# Mutations in a nanobody designed against a bacterial DUF2283 domain-containing protein

The nanobody covered a surface of strands and loops on its target, a bacterial DUF2283 domain-containing protein, where aromatic and aliphatic side chains lay among charged ones.

Target: MKKVLYSKPYSYLVIEKDQDLYLTYFTGGPVEIDICVKLTKDKKSVIDKEGEVSITKIIEALKSDRNEMLSRRVTPSVRP

Starting nanobody: EVQLVESGGGLVQAGGSLRLSCVASGIDIEIRRMAWYRQPPGNERDWVATIMLEHPKYADSVKGRFTVSRDNAKNTLYLQMNSLEPEDTATYYCWDGSDGIWGQGTLVTVSS

Computed backbone of the complex, before any changes:
Amino acid sequence: MKKVLYSKPYSYLVIEKDQDLYLTYFTGGPVEIDICVKLTKDKKSVIDKEGEVSITKIIEALKSDRNEMLSRRVTPSVRP
Amino acid sequence: EVQLVESGGGLVQAGGSLRLSCVASGIDIEIRRMAWYRQPPGNERDWVATIMLEHPKYADSVKGRFTVSRDNAKNTLYLQMNSLEPEDTATYYCWDGSDGIWGQGTLVTVSS
């Protein structure tokens, strides 16, 4: 079962699936694919407390560190 | 494996209507950014419409005439095309923004 916890259309989605938390965000190009990463449990607590401010900070950190993004990026078989 | 299969294309007179379908398998389209593109004969593939959750967006050339929607129970994306013009003649493609998968396309020909 999956559930959208937070959304800003055409910016990001935070999705819970099977007790795991995922963040999908958009790279801006019309044919560029969206990026989905799995979030750690400590990020869930931060997001629940701080909302969009923390989601935006997480996205900016991932945009500024491609290696970190690639290490956390999930494949289609795992993506909610 | 993700597959997108378009259907509903055909020959229609100017002013007419068609509804295109894109049936998805291997994925659930409900939360994905899904789009329609079209490729007029001899031209580049152009963006037509996108939908994410309940929020559609449209190219200026189709606003007010085309409606993108989906039926999550059927895992199907739709493009309702009204007031068709000869300039709408193209192969129409479904696209999945999560994985970058294209359908095979369905041809729409609008005659005057």
């Amino acid at each position: 079962m999956k559930k959208v916890l937070y959304s800003k259309p055409y910016s990001y989605l935070v999705i819970e699936k099977d007790q795991d938390l995922y963040l999908t965000y958009f790279t801006g190009g019309p044919v560029e694919i969206d990026i989905c990463v799995k979030l750690t449990k400590d990020k869930k607590s931060v997001i629940d407390k701080e909302g969009e401010v923390s989601i935006t900070k997480i996205i900016e950190a991932l945009k500024s560190d491609r290696n970190e993004m690639l290490s956390r990026r999930v494949t289609p078989s795992v993506r909610p | 494996e993700v597959q997108l299969v378009e259907s509903g294309g055909g020959l229609v007179q100017a002013g007419g209507s068609l509804r295109l379908s894109c049936v998805a398998s291997g994925i659930d389209i409900e939360i994905r950014r899904m789009a329609w593109y079209r490729q007029p004969p001899g031209n580049e593939r152009d963006w037509v419409a996108t939908i994410m959750l309940e929020h559609p967006k449209y190219a200026d050339s189709v606003k007010g005439r085309f409606t993108v929607s989906r039926d999550n129970a059927k895992n199907t994306l739709y493009l309702q095309m009204n007031s068709l013009e000869p300039e709408d003649t193209a192969t129409y493609y479904c696209w999945d923004g999560s994985d970058g998968i294209w359908g095979q396309g369905t041809l729409v020909t609008v005659s005057s």

All structures and binding effects described here were computed, not measured. Residues were numbered sequentially along each chain, not by an antibody scheme. Each mutant was built on the current lead, the best design up to that point, and compared with it.

## p.Ser98Gly

Ser98 in CDR3 lay against target Arg79 and hydrogen-bonded to it through the backbone. With p.Ser98Gly, predicted binding came out stronger than for the starting design, and the mutant became the current lead. The backbone bond persisted, so removing the side chain may have eased a tight fit.

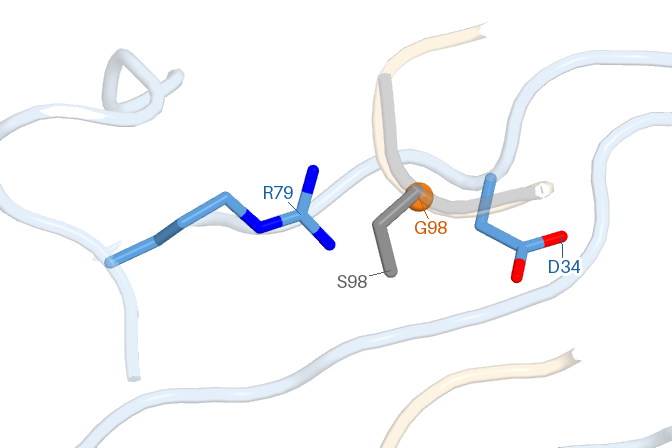
The p.Ser98Gly site with target Asp34 and Arg79, showing the old side chain in gray, the new residue in orange and target residues in blue. In every panel, a dashed line is a polar contact in that particular model; the text follows the consensus of the predictions, so the two can differ.

## p.Gly98Arg

Gly98 held the backbone bond to target Arg79. The p.Gly98Arg mutation left the nanobody a much weaker predicted binder. No reliable pose emerged, perhaps because arginine brought bulk and a like charge near Arg79.

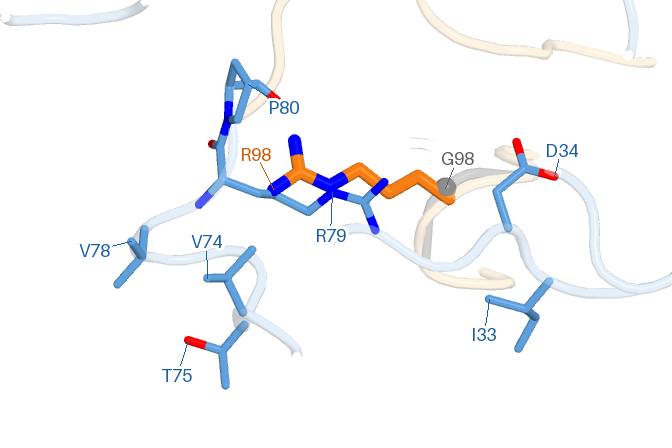
The p.Gly98Arg mutant overlaid on the earlier pose, with target Asp34, Val78 and Arg79.

## p.Arg33Ile

Arg33 in CDR1 contacted target Tyr10 and Phe26, hydrogen-bonded to the Pro30 and Glu32 backbone, and formed a salt bridge with Asp34. Following p.Arg33Ile, the modelled complex was far less stable. Its geometry was uncertain, plausibly because isoleucine could supply none of those polar bonds.

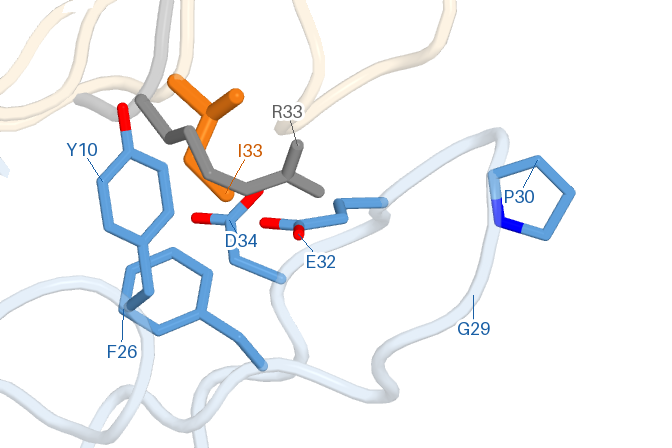
The p.Arg33Ile site with target Tyr10, Phe26, Glu32 and Asp34.

## p.Gly26Asp

Gly26 in CDR1 had no consistent contact with the target. Following p.Gly26Asp, the complex showed essentially unchanged predicted binding, and glycine was retained. Aspartate only grazed target Arg79 and Pro80, apparently too lightly to matter.

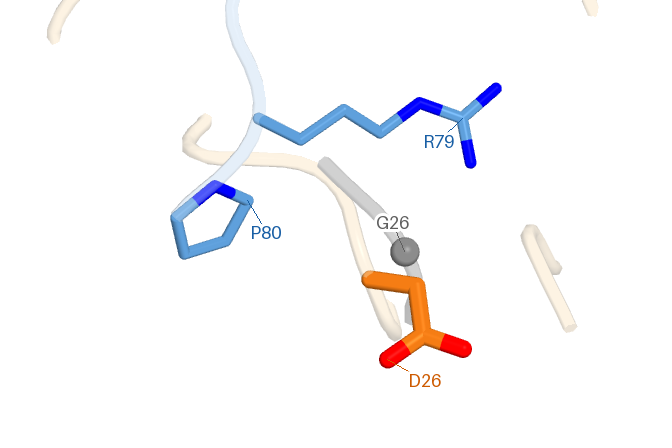
The p.Gly26Asp site with target Arg79 and Pro80.

## p.Gly98Tyr

Gly98 met target Arg79 through its backbone. With p.Gly98Tyr, computed binding came out far weaker than for the current lead. The nanobody could not be placed reliably. Since tyrosine is uncharged, size or lost backbone flexibility best explained both this result and that for arginine.

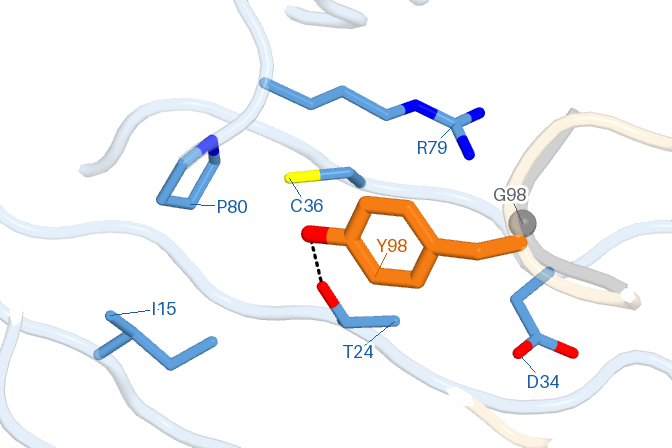
The p.Gly98Tyr site with target Asp34, Arg79 and Pro80.

## p.Asp99Leu

Asp99 in CDR3 rested on target Pro76 and formed a salt bridge with Arg79. The p.Asp99Leu mutation left a much weaker predicted binder, with no well-defined pose. Losing the salt bridge, or putting a larger, wholly nonpolar group there, may have been responsible.

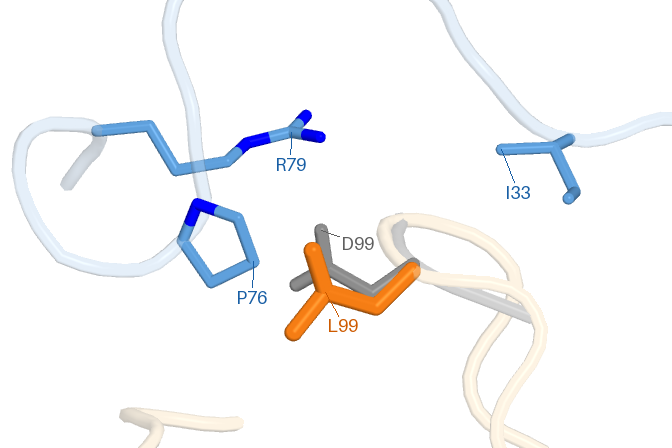
The p.Asp99Leu mutant overlaid on the earlier pose, with target Ile33, Pro76 and Arg79.

## p.Gly26Arg + p.Arg32Asn + p.Met52Leu

In CDR1, Gly26 made no lasting contact, while Arg32 hydrogen-bonded to the target's Pro80 backbone but sat near the like charge of Arg79. Met52 in CDR2 touched target Pro9, Tyr10, Leu13 and Phe26. Following the three mutations, the modelled complex was more stable, and all were carried forward.

Arg26 hydrogen-bonded to the backbone of target Arg79 and Pro80, and Asn32 to target Ser77. Leu52 kept the methionine's contacts, including a backbone bond to Tyr10, except that with Leu13. Binder Asp28 gained a backbone bond with target Ser77, while binder Asp99 lost its contacts with target Pro76 and Arg79. Added hydrogen bonds and reduced repulsion probably helped, but no single mutation could be credited.

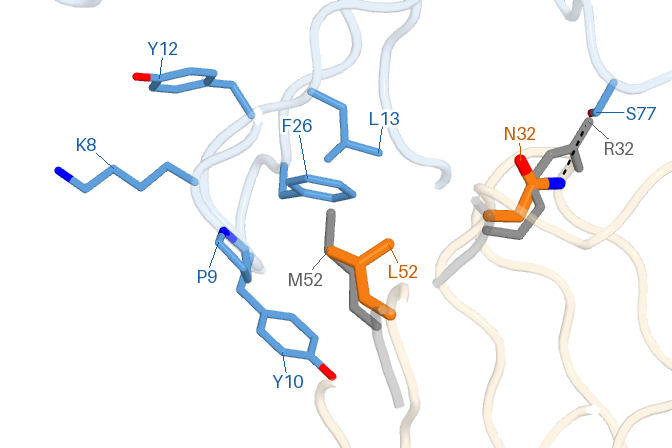
The p.Arg32Asn and p.Met52Leu sites with target Pro9, Tyr10, Leu13, Phe26 and Ser77.

## p.Ile51Tyr

Ile51 in CDR2 only brushed target Tyr10. Following p.Ile51Tyr, the complex showed severely impaired predicted binding. Tyrosine made the same marginal contact, and binder Arg26 lost its bond to target Pro80. These small changes did not explain so large an effect.

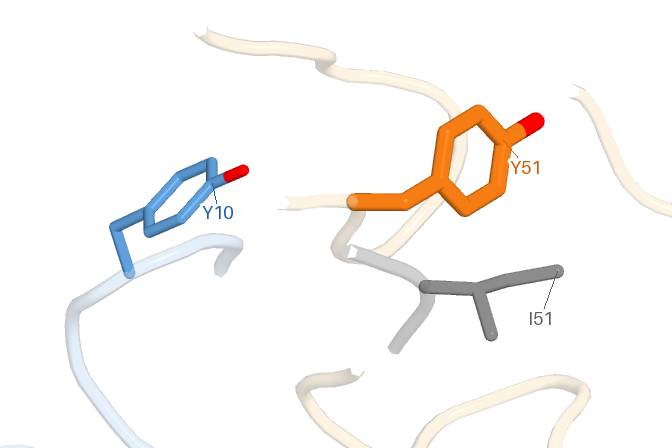
The p.Ile51Tyr site with target Tyr10.

## p.Gly97Lys

Gly97 in CDR3 paired backbone to backbone with target Asp34. With p.Gly97Lys, predicted binding came out far weaker than for the current lead. No dependable arrangement was found, suggesting that this close approach left no room for a long side chain.

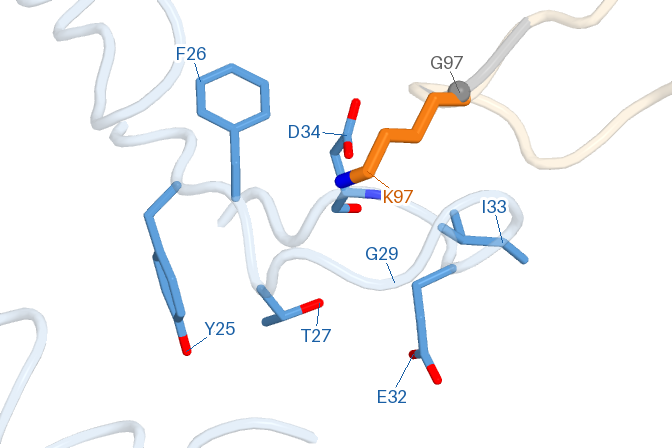
The p.Gly97Lys mutant overlaid on the earlier pose, with target Phe26, Glu32 and Asp34.

## p.Leu53Ser

Leu53 in CDR2 leaned on target Leu13. The p.Leu53Ser mutation left the nanobody a far weaker binder in the model, with its position unresolved. Small, polar serine presumably could not replace the hydrophobic contact.

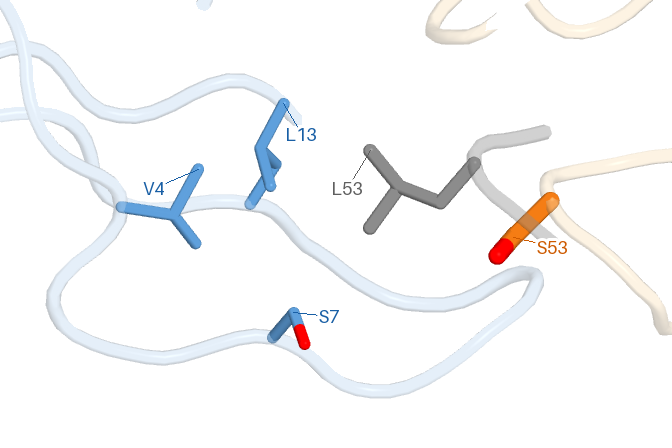
The p.Leu53Ser site with target Val4, Ser7 and Leu13.

## p.Arg33Lys

Binder Arg33 lay against target Tyr10 and Phe26, bonded to the Glu32 backbone and paired with Asp34. Following p.Arg33Lys, the computed complex was much less stable and lacked a trustworthy pose. Positive charge alone seemed insufficient: arginine's flat guanidinium group can pack and donate hydrogen bonds in ways that lysine's amine cannot.

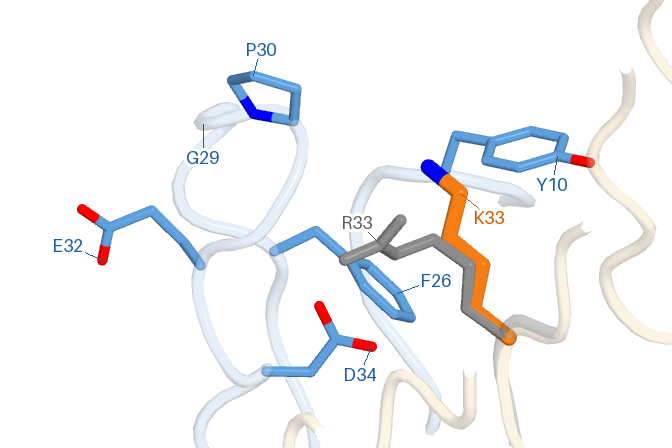
The p.Arg33Lys mutant overlaid on the earlier pose, with target Tyr10, Phe26, Glu32 and Asp34.

## p.Leu52Asp

Binder Leu52 sat against target Pro9, Tyr10 and Phe26. Following p.Leu52Asp, the complex showed greatly impaired predicted binding. Aspartate still touched Pro9 and Tyr10 and bonded to the Tyr10 backbone, but lost Phe26. Binder Arg26 and Asp28 also lost hydrogen bonds to the target's C-terminal loop, despite some new packing elsewhere. Placing a charge in a hydrophobic patch was the likely cost.

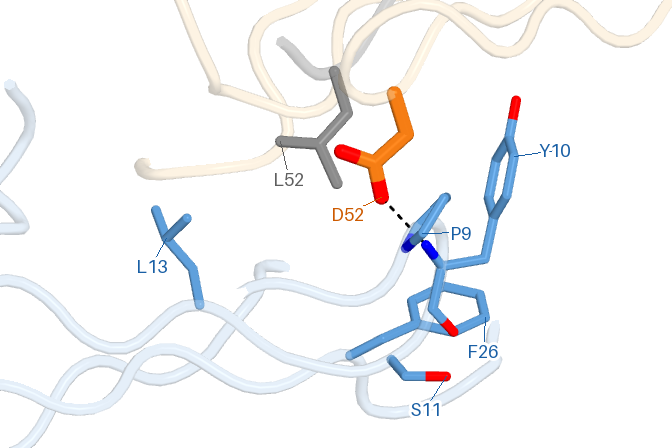
The p.Leu52Asp site with target Pro9, Tyr10 and Phe26.

## p.Arg26Phe

Binder Arg26 used its side chain to bond to the backbone of target Arg79 and Pro80. With p.Arg26Phe, predicted binding came out weaker than for the current lead. Only a backbone-to-backbone bond with Arg79 survived, which suggested that arginine's side-chain bonds were useful.

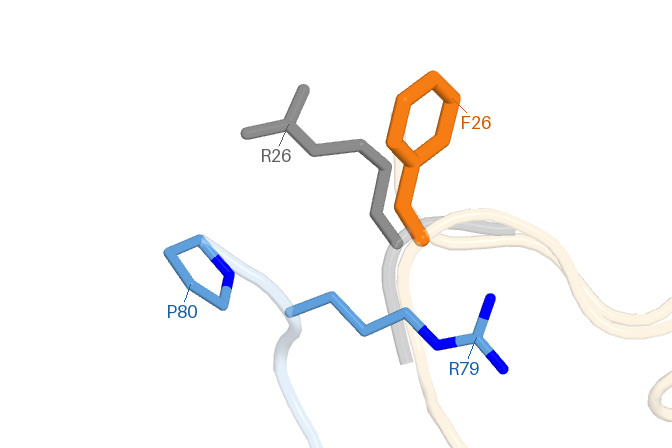
The p.Arg26Phe site with target Arg79 and Pro80.

## p.Asp99Thr

In the current lead, Asp99 hydrogen-bonded to target Ser77. The p.Asp99Thr mutation left a stronger predicted binder and was carried forward. Threonine made only glancing contact with target Ile33, Thr75 and Val78. With the salt bridge already gone, a small, neutral, polar residue may have suited these surroundings better than a charge. The larger leucine had been tried while that bridge still existed.

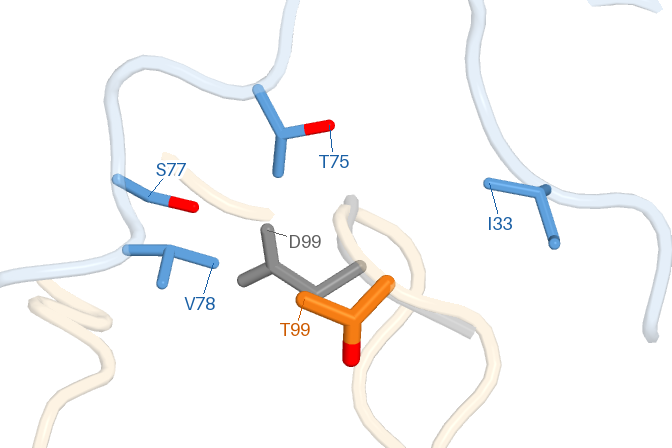
The p.Asp99Thr site with target Ile33, Thr75, Ser77 and Val78.

## p.Ile31Asp

Ile31 in CDR1 nestled against target Lys2 and Ile15. Following p.Ile31Asp, the modelled complex was far less stable, and no clear binding mode remained. Nonpolar packing apparently mattered more than any attraction to Lys2.

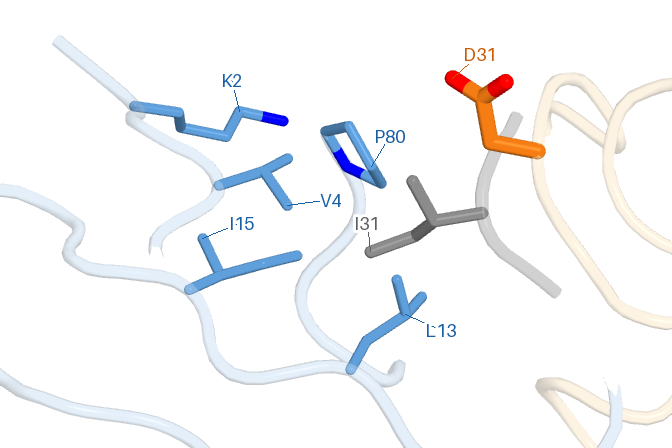
The p.Ile31Asp site with target Lys2, Val4, Leu13 and Ile15.

## p.Asn32Arg + p.Arg33Pro + p.Leu52Phe

Binder Asn32 bonded to target Ser77, Arg33 held its network around target Asp34, and Leu52 covered target Pro9, Tyr10 and Phe26. Following the three mutations, the complex showed severely impaired predicted binding and could not be modelled with confidence. Losing Arg33 was a plausible cause, given the earlier mutants there, but the effects were not separable.

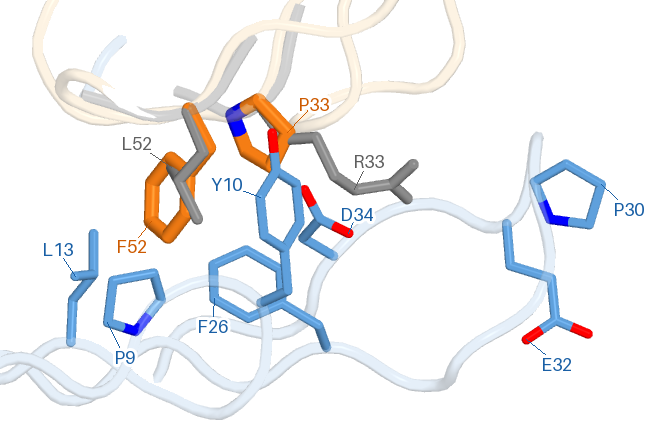
The p.Arg33Pro and p.Leu52Phe mutations overlaid on the earlier pose, with target Pro9, Tyr10, Phe26 and Asp34.

## p.Ile27Val

Ile27 in CDR1 skimmed target Ser77 and Val78. With p.Ile27Val, predicted binding came out about equal to that of the current lead, which was retained. Valine packed against both residues, and binder Val2 reached target Val78, but the closer contact brought no evident benefit.

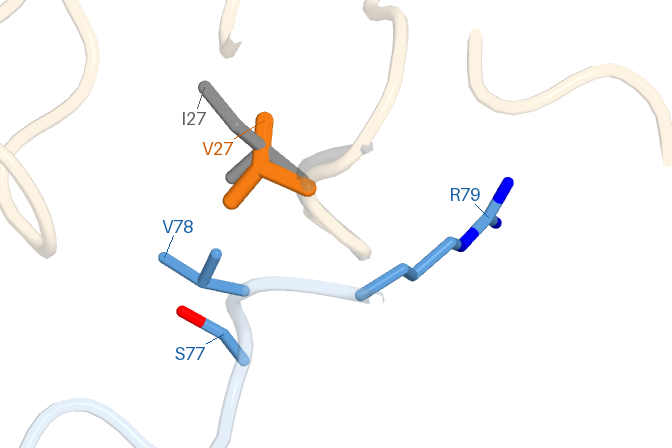
The p.Ile27Val site with target Ser77, Val78 and Arg79.

## p.Trp95Asn

Trp95 in CDR3 lay across target Val31 and Glu32. The p.Trp95Asn mutation left a much weaker predicted binder with no settled placement. Asparagine was probably too small and polar to replace the broad indole ring.

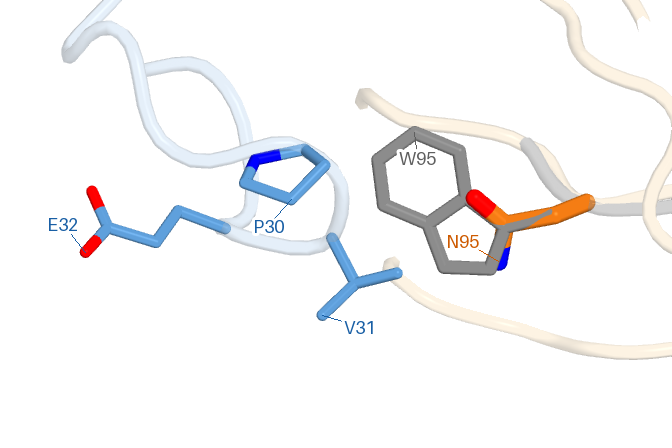
The p.Trp95Asn mutant overlaid on the earlier pose, with target Pro30, Val31 and Glu32.

## Final design: p.Gly26Arg + p.Arg32Asn + p.Met52Leu + p.Ser98Gly + p.Asp99Thr

The best design carried these five mutations. It was predicted to bind far better than the starting nanobody, and its interface was modelled with confidence.

Final nanobody: EVQLVESGGGLVQAGGSLRLSCVASRIDIEINRMAWYRQPPGNERDWVATILLEHPKYADSVKGRFTVSRDNAKNTLYLQMNSLEPEDTATYYCWDGGTGIWGQGTLVTVSS

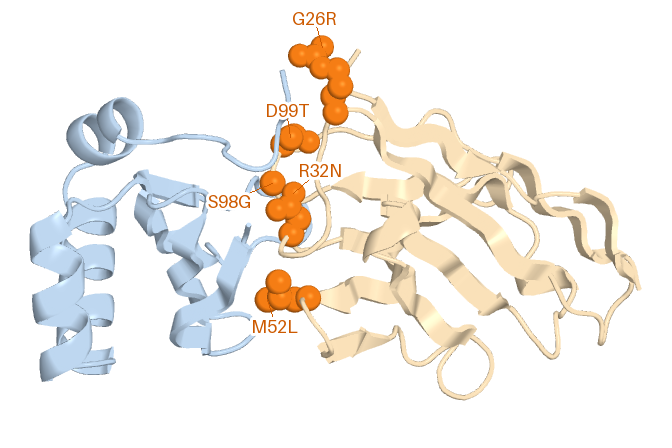
The whole final complex, with the target in pale blue, the binder in pale orange and side chains that differ from the start as orange spheres.

## What the predictions favored

At the core, the predictions favored arginine at binder position 33, combining packing on target Tyr10 and Phe26 with hydrogen bonds to the target backbone and a salt bridge to Asp34. Around it they favored hydrophobic binder residues: Ile31 against target Lys2 and Ile15, Leu52 against target Pro9, Tyr10 and Phe26, Leu53 against target Leu13, and Trp95 against target Val31 and Glu32. Framework Tyr37 and Trp102 also contacted target Val31 but were never varied.

Along the target's C-terminal loop, the favored binder combination was hydrogen-bonding Arg26 and Asn32 with a small, neutral Thr99. The predictions argued against replacing Arg33, even with lysine, putting small polar or charged residues at the hydrophobic positions, introducing tyrosine at position 51, or adding bulky side chains at Gly97 and Gly98.